A tyrosine on one strand of the target, a DUF4279 domain-containing protein from Planococcaceae, lay beneath several side chains of the binder's first helix. Around it were more tyrosines and some acidic residues, and a loop carrying both greasy and basic side chains completed the site. The binder was a 64-residue helical miniprotein. Every structure and outcome described here was computed, and none was measured.

Target sequence: MEQTSFYTYIKLAGNDDFPLNEVTARLQIEPTEAWRVGDKVRPNSPLERFYTCWLYKIGPVKSLDVDDVLVPLYERFHSKVDSINALKEQYDLSVRIVVVIEIENGEKPALTIAPTFSQFASSMGAEIDIDLYAYAYSEVSHD

Starting binder: MLSKKEERLIQKIAKQAKKKGKNLSIDDIVKIMKDDEEEFIELITKFVKDKPDTLEIAWDVIED

Structure prediction before any mutation:
Amino acid sequence: MEQTSFYTYIKLAGNDDFPLNEVTARLQIEPTEAWRVGDKVRPNSPLERFYTCWLYKIGPVKSLDVDDVLVPLYERFHSKVDSINALKEQYDLSVRIVVVIEIENGEKPALTIAPTFSQFASSMGAEIDIDLYAYAYSEVSHD
Amino acid sequence: MLSKKEERLIQKIAKQAKKKGKNLSIDDIVKIMKDDEEEFIELITKFVKDKPDTLEIAWDVIED
Repeated sequence: MEQTSFYTYIKLAGNDDFPLNEVTARLQIEPTEAWRVGDKVRPNSPLERFYTCWLYKIGPVKSLDVDDVLVPLYERFHSKVDSINALKEQYDLSVRIVVVIEIENGEKPALTIAPTFSQFASSMGAEIDIDLYAYAYSEVSHD
Repeated sequence: MLSKKEERLIQKIAKQAKKKGKNLSIDDIVKIMKDDEEEFIELITKFVKDKPDTLEIAWDVIED
């Protein structure tokens, strides 16, 4: 049975050619995904990435508690805020936190953004982008 | 008829279009997706390009 799930990611994105390896070295965190502008998304795909990005993803997790992904993200990055802000300024990067929520069968989570998480995001000028999807109740979609 | 990946992508395009003040219905997006790959790629480029997870889904849909 499909269950409601979350994942979250933090991304550092910028103009061409910022050094992804330097981000890794200064944060001492390996990205879960990274690409440069112009990289192909898939082998043989004609479509290419539109910007350079360093990204760290938590999840997906089957859960009704958003903290199952937000707390681990906070724990990994809360001590890195000064380094992230230095990279932001040096390379003119944007920092964004995205929370993806995939609701199955009407199982709706409670969503709370704790003050510590809110301060963490704000300290980096990072928006928190909630990207919510509600899927049909065990139906096959037709057109 | 719509896979979950297609459903998610269509929902995302519609949400992003609405945020930019465009009147683009779900039915319109489904029709473009099925009938005109070049126009569909334009929608993806315009509305989804900065959403890396959705962009990967978009590529999966196009390759199918």

At the start, the binder's helix 1 crossed that tyrosine, the target's Tyr133, along with its neighbors Asp131 and Tyr135. Helix 4 ran from the target's Tyr7 and Tyr9 to the loop spanning Val41 to Tyr51. Each trial edited the best binder so far, called the template, and was compared with it.

Trial 1 was K15R/W59S. The binder's Lys15 had a salt bridge to the target's Asp131 and a hydrogen bond to its Leu132 backbone, while Trp59 rested on the target's Val41 and Leu47. With these edits in place, predicted binding rose sharply, and the variant became the template. Arginine kept both of the lysine's contacts. Serine lay against the target's Val41 and Arg42 and hydrogen-bonded to Ser45, and the binder's Ile41 and Ile44 now reached the target's Pro46 and Leu47. Removing the bulky ring may have let the loop settle closer.

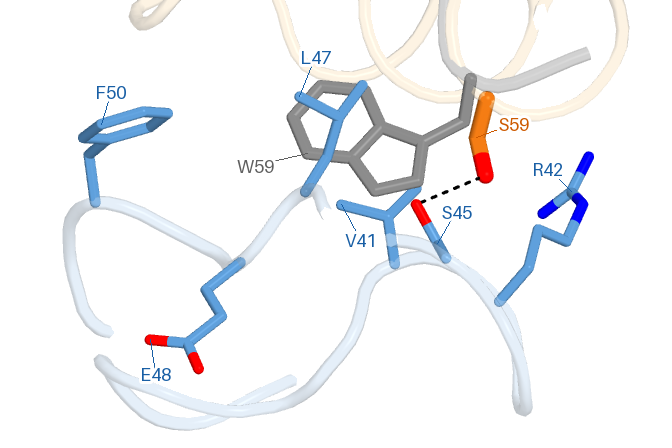
W59S beside the target's Val41, Arg42, Ser45 and Leu47, with the old side chain gray, the new one orange and target residues blue. Each close-up shows one of several predicted models, with close polar atoms joined by dashes; the text counts only contacts that most of the models share.

Trial 2 was E56K/I62T. The binder's Glu56 had a salt bridge to the target's Arg49 and touched Val41 and Arg42, though it also sat near the acidic Glu33. Its Ile62 lay on the target's Pro46 and Leu47. The modelled association weakened greatly. No reliable pose emerged, so any reason is conjecture, but a lysine facing two arginines and a smaller, polar residue on a greasy patch could both have hurt.

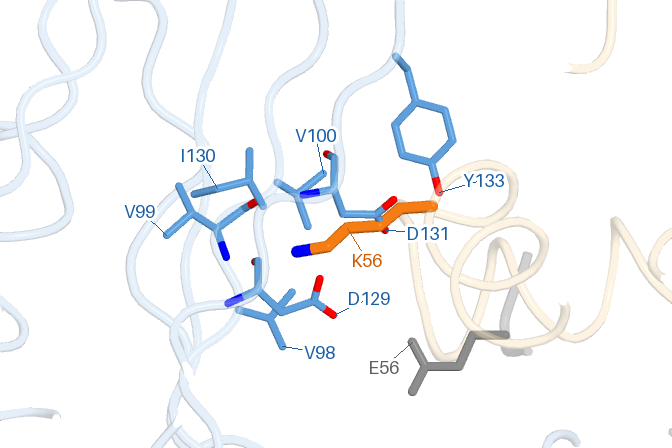
E56K, with the variant laid onto the earlier pose and the target's Val98, Val100, Asp129, Asp131 and Tyr133 drawn.

Trial 3 was E7Q/R8K. The binder's Glu7 leaned on the target's Tyr135. Its Arg8 hydrogen-bonded to the target's Tyr7, paired with Glu102 and lay across Tyr133 and Tyr135. The variant was predicted to bind much like the template, which stayed. Lysine reproduced the arginine's contacts, as a long chain with a positive tip can, and glutamine added a hydrogen bond to the target's Ala136 backbone without evident benefit.

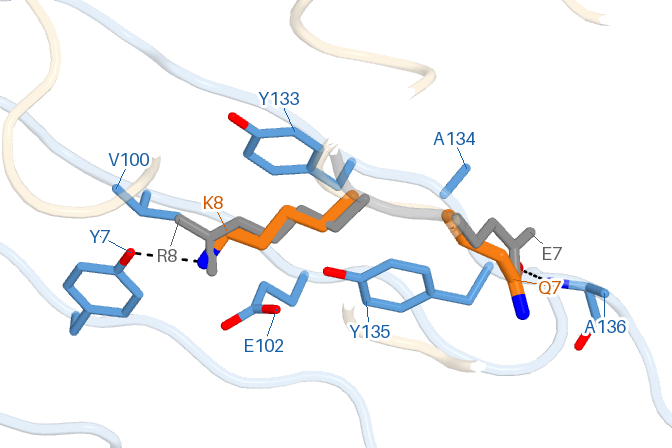
R8K and E7Q near the target's Tyr7, Glu102, Tyr133, Tyr135 and Ala136.

Trial 4, R8K/K22I, combined the same replacement of Arg8 with an edit to the binder's Lys22, a loop residue with no lasting target contact. The modelled association seemed to hold, and neither edit was kept. Lysine again stood in for arginine, and the isoleucine stayed clear of the target.

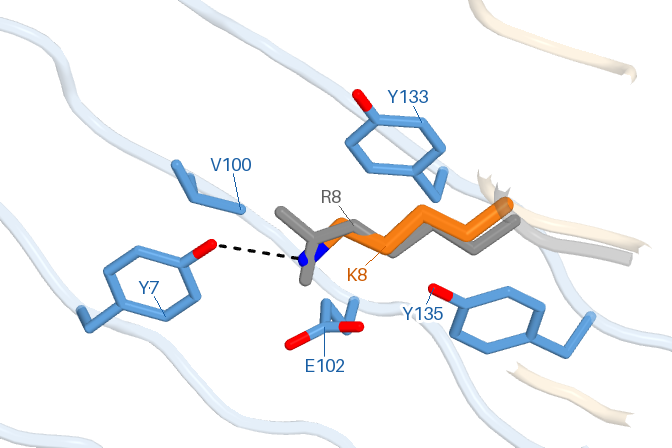
R8K among the target's Tyr7, Val100, Glu102, Tyr133 and Tyr135.

Trial 5 was K12E/S59V. The binder's Lys12 paired with the target's Asp131 and touched Tyr133, and Ser59 held the hydrogen bond to the target's Ser45. The model suggested that the edits left affinity lower than before. Glutamate hydrogen-bonded to Tyr133 but brought a negative charge close to Asp131. Valine reached the target's Leu47 but had no hydroxyl to offer Ser45. Either change could explain the decline.

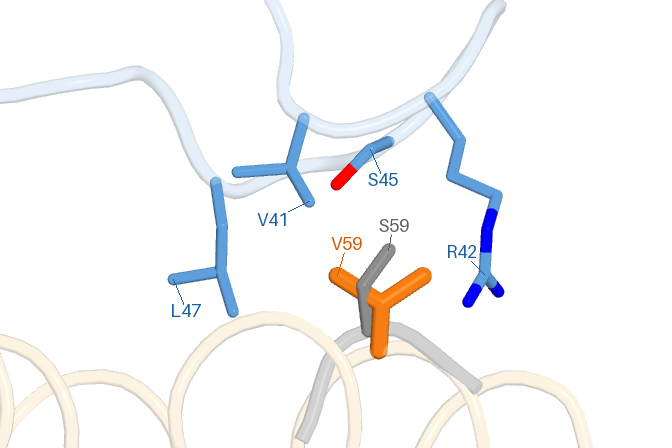
S59V beside the target's Val41, Arg42, Ser45 and Leu47.

Trial 6 was K20M/T45I. The binder's Lys20 had no regular partner, and Thr45 rested on the target's Phe50. The variant was predicted to be an equally effective binder and was set aside. Methionine found no partner either, and isoleucine took over the contact with Phe50, where extra greasiness apparently bought nothing.

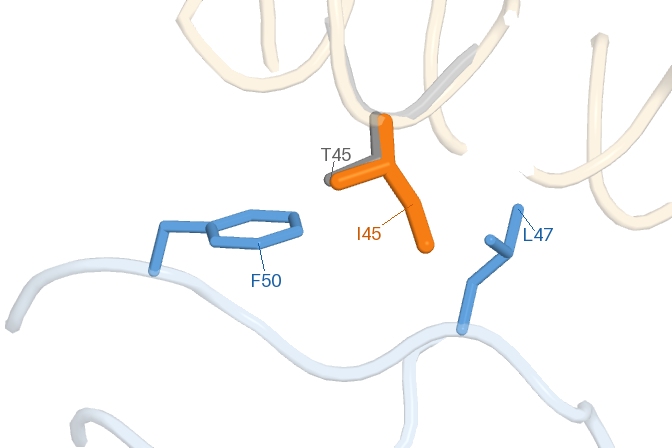
T45I next to the target's Leu47 and Phe50.

Trial 7, E7Q/T45I, changed the binder residues lying on the target's Tyr135 and Phe50. With both in place, predicted binding stayed level and the template stood. Each new side chain kept its ring contact, suggesting that neither position depended on its original polar group.

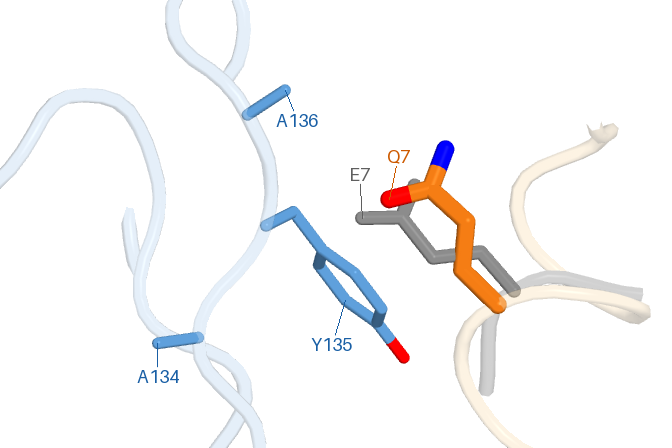
E7Q by the target's Ala134, Tyr135 and Ala136.

Trial 8 was E7Q/E37R, again changing the glutamate on the target's Tyr135, along with the binder's Glu37, which had no stable contact. Predicted binding remained about the same, so neither edit was adopted. Glutamine reached the target's Ala136 backbone, and arginine only grazed Pro46, probably too lightly to matter.

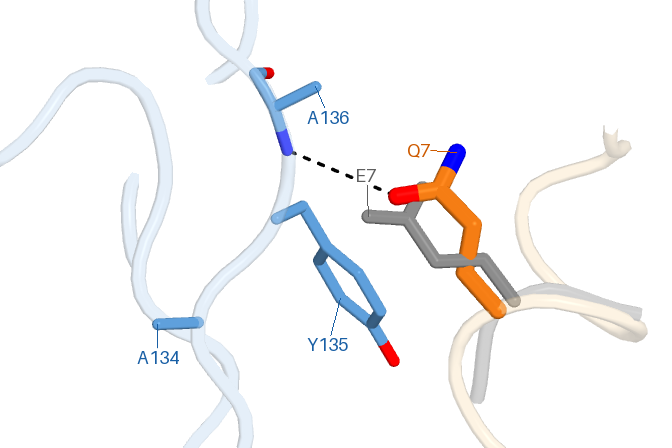
E7Q alongside the target's Tyr135 and Ala136.

Trial 9, E7Y/R8Y, replaced the binder's glutamate on Tyr135 and its arginine paired with Glu102. This variant was predicted to be a far weaker binder than the template. The first new tyrosine made no lasting contact, and the second touched only the target's Tyr133. The salt bridge and the hydrogen bond to the target's Tyr7 were gone. Rings offered to an aromatic surface were apparently no substitute for those polar links.

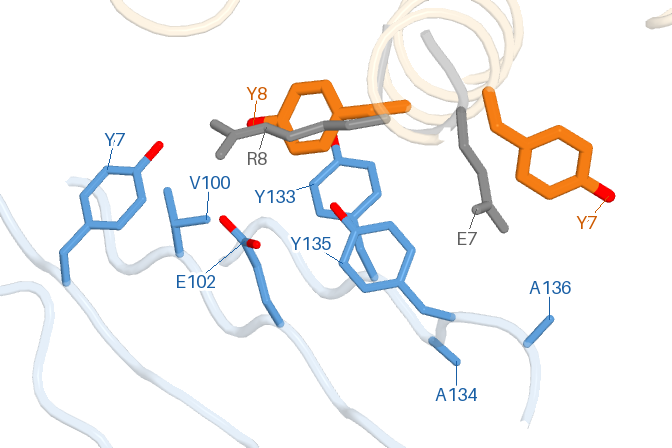
R8Y and E7Y near the target's Tyr7, Glu102, Tyr133 and Tyr135.

Trial 10 was E7Q/R15K, at the binder's Glu7 on Tyr135 and its Arg15, which engaged the target's Asp131 and Leu132. The computed association seemed to hold, and the template was unchanged. Both replacements kept those contacts. Since restoring the lysine cost nothing evident, W59S was the likelier source of the gain in trial 1.

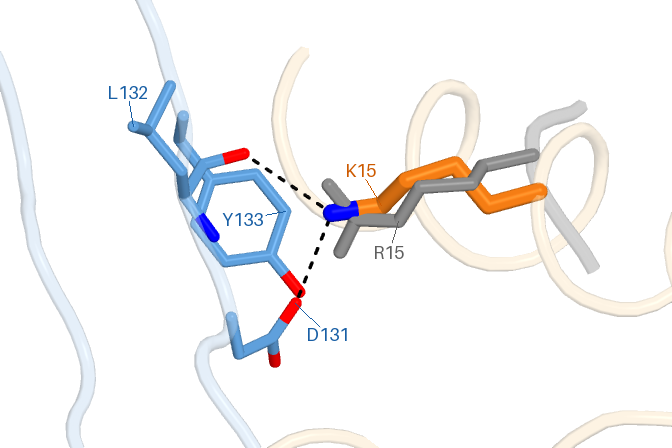
R15K beside the target's Asp131, Leu132 and Tyr133.

Trial 11 was R8F/E63D. The binder's Arg8 linked the target's Tyr7 and Glu102, whereas Glu63 merely brushed the target's Arg42, Asn44 and Ser45. The model put affinity far lower than before. Phenylalanine sat against the target's Val100, Glu102 and Tyr133 but could form neither polar link, and aspartate remained peripheral. As in trial 9, suspicion fell on position 8.

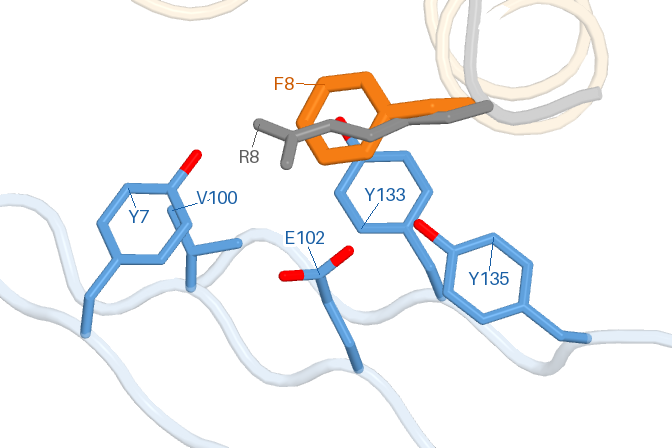
R8F among the target's Tyr7, Val100, Glu102, Tyr133 and Tyr135.

Trial 12 was T45A/E56G. The binder's Thr45 touched the target's Phe50, and Glu56 paired with Arg49 while lying on Val41 and Arg42. The variant was a weaker binder in the prediction. Alanine still reached Phe50, but glycine offered only a backbone hydrogen bond to Arg42. The missing salt bridge and packing, or glycine's tendency to loosen a helix, could account for the loss.

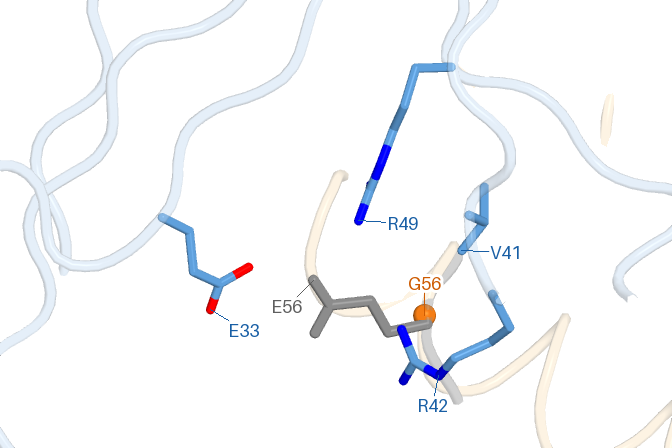
E56G near the target's Glu33, Val41, Arg42 and Arg49.

Trial 13 was T54Y/D60S. The binder's Thr54 just skimmed the target's Asp131 and Tyr133, and Asp60 had a salt bridge to the target's Arg42. With these edits in place, predicted binding fell. Serine touched Arg42 without pairing with it, although the binder's Glu63 took up that role. The new tyrosine pressed on Asp131, while the binder's Arg8, Lys12 and Arg15 all lost some contact, hinting that the ring crowded helix 1.

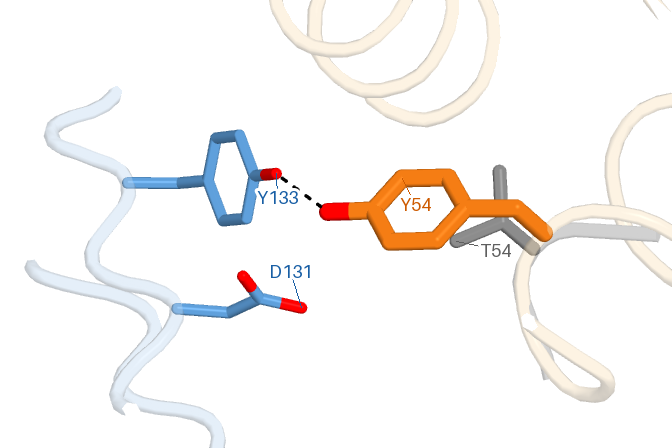
T54Y against the target's Asp131 and Tyr133.

Trial 14 was D50G/A58G. The binder's Asp50 made backbone hydrogen bonds to the target's Lys11 and Tyr51 and a salt bridge to Arg96. Its Ala58 lay at the edge of the target's Leu47. Binding was predicted to weaken greatly, and the model could not place the variant with confidence. With no contacts to inspect, one possibility is that two glycines made the binder's loop and helix 4 too flexible.

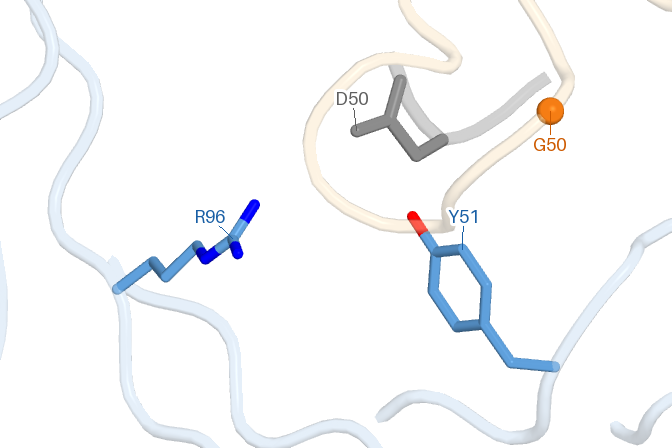
D50G, with the variant laid onto the earlier pose, near the target's Tyr51 and Arg96.

Trial 15 was K12A/E37R. The binder's Lys12 engaged the target's Asp131 and Tyr133, and Glu37 had no steady partner. The variant was predicted to be a stronger binder and became the template. Alanine gave up the salt bridge but still touched Tyr133, the binder's Lys51 now lay against Asp131, and the new arginine grazed the target's Pro46. E37R had shown no benefit in trial 8, which points tentatively to K12A. A small, helix-favoring residue may have relieved crowding among the basic side chains near Asp131, without the repulsion that glutamate brought.

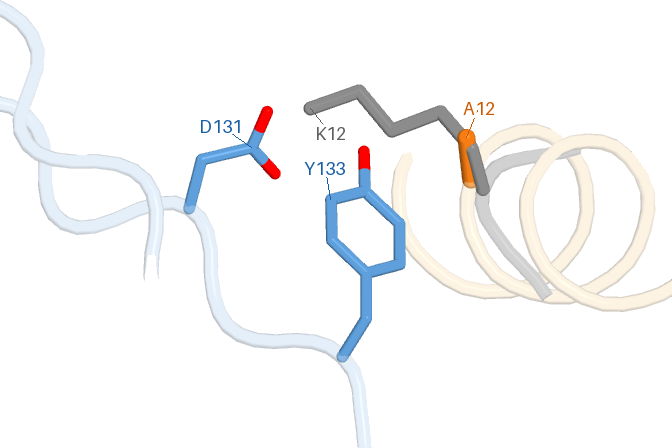
K12A beside the target's Asp131 and Tyr133.

Trial 16, R8E/E56N, altered two binder residues with salt bridges, Arg8 to the target's Glu102 and Glu56 to its Arg49. The modelled association seemed to deteriorate. The new glutamate still lay on the target's Tyr133 and Tyr135, and hydrogen-bonded to the latter, but faced a like charge in Glu102. Asparagine kept a hydrogen bond to Arg49 without the charge. Both ion pairs went together, so their separate costs were unclear.

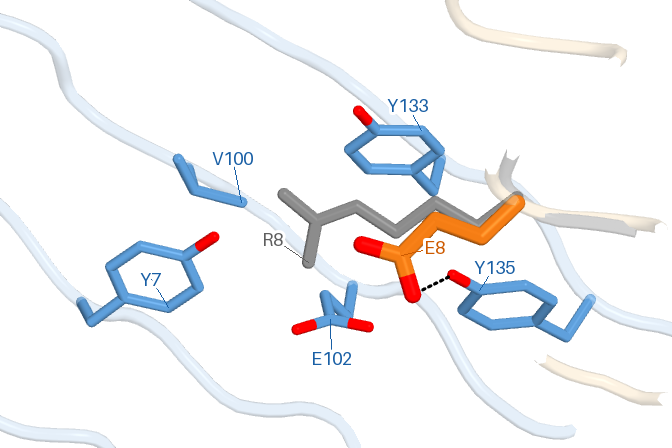
R8E near the target's Tyr7, Glu102, Tyr133 and Tyr135.

Trial 17 was D50E/E63D. The binder's Asp50 held the target's Lys11 and Tyr51 through its backbone, and Glu63 now touched the target's Asn44. The model left affinity about where it was, and the template stayed. Glutamate preserved the backbone bonds, and aspartate only brushed the target's Pro46. This tolerance of E63D added to the case against R8F in trial 11.

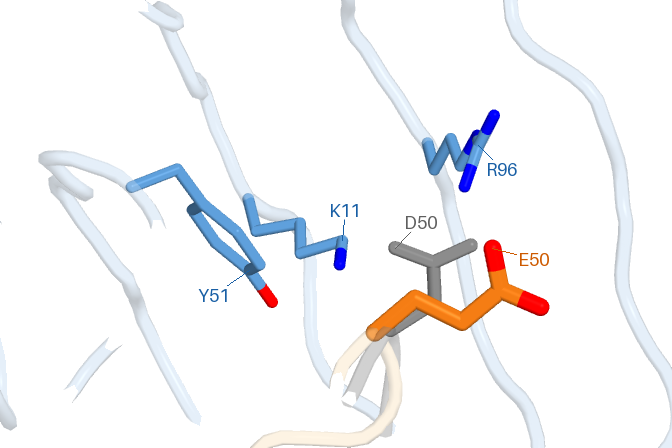
D50E by the target's Lys11, Tyr51 and Arg96.

Trial 18 was R8I/I41V. The binder's Arg8 still linked the target's Tyr7 and Glu102, and Ile41 rested on the target's Pro46. The variant was predicted to bind more weakly. Isoleucine at position 8 covered Tyr133 and Tyr135 but lost both polar links, while the shorter valine left Pro46 and scarcely reached the target's Leu47. Packing alone again seemed insufficient at position 8, though the valine may have contributed.

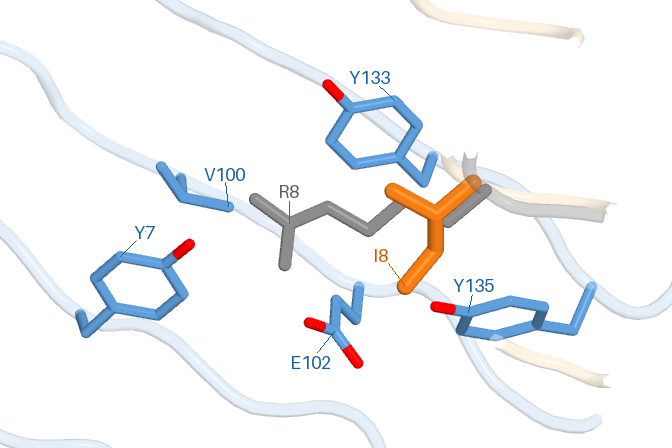
R8I among the target's Tyr7, Val100, Glu102, Tyr133 and Tyr135.

Trial 19 applied R8K/K22I to the newer template, where the binder's Arg8 had its usual partners and Lys22 had none. With these edits in place, predicted binding rose, and both were kept. Lysine matched the arginine's contacts and isoleucine made none, so the edited residues did not themselves explain the gain. Elsewhere, the binder's Lys19 and Lys51 gained salt bridges to the target's Asp129 and Asp131, while its Lys4 lost one to the target's Glu2. The same new bridges had appeared in the weaker variants of trials 16 and 18, so they were not enough alone. Since this pair of edits was neutral in trial 4, its benefit may have depended on the template.

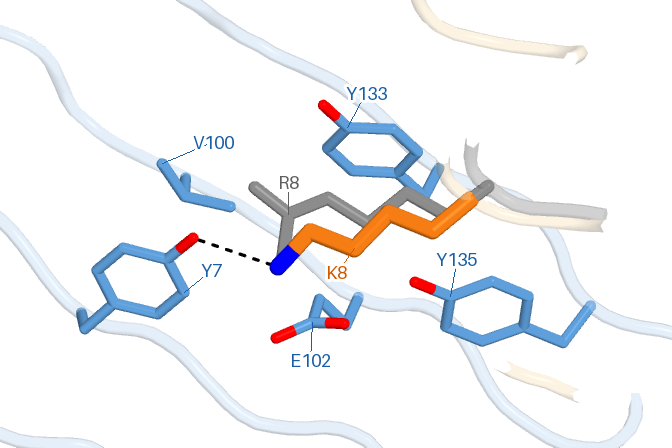
R8K with the target's Tyr7, Glu102, Tyr133 and Tyr135.

That variant was the best overall, carrying R8K/K12A/K15R/K22I/E37R/W59S. It was predicted to bind far better than the starting design, with a confidently modelled interface.

Final binder: MLSKKEEKLIQAIARQAKKKGINLSIDDIVKIMKDDREEFIELITKFVKDKPDTLEIASDVIED

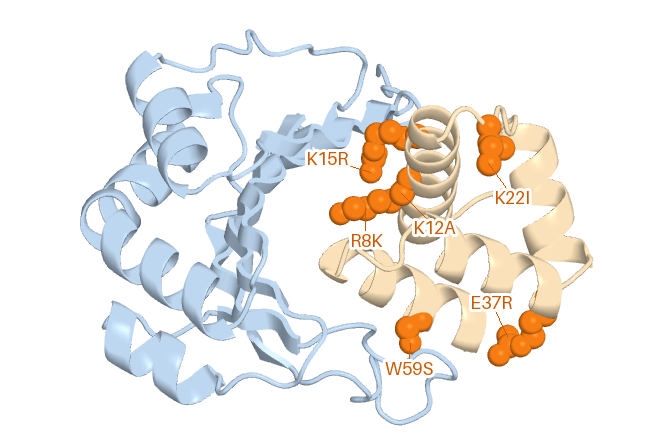
The whole final complex, with the target pale blue, the binder pale orange and the side chains that differ from the start as orange spheres.

On the target's strands, the predictions favored a long, positive side chain at binder position 8, either lysine or arginine, lying over Tyr133 and Tyr135 and reaching Tyr7 and Glu102. Every variant with an aromatic, branched or acidic residue there fared worse, although each carried a second edit. The target's Asp129 and Asp131 were met by basic residues at binder positions 15, 19 and 51, with a small, neutral residue favored at 12. The binder's Gln11, Pro52 and Asp53 stayed against the target's tyrosines throughout the accepted designs but were never varied.

At the target's loop, the predictions favored a small, polar serine at binder position 59, acids at 56 and 60 facing the target's Arg49 and Arg42, and hydrophobic residues at 44, 55 and 62 around its Pro46, Leu47 and Phe50. Binder positions 7, 45 and 63 tolerated modest changes. The changes to avoid, on the evidence of paired edits, were like charges facing each other, a bulky ring at position 54 or 59, and glycine in helix 4 or at position 50, whose backbone held the target's Lys11 and Tyr51.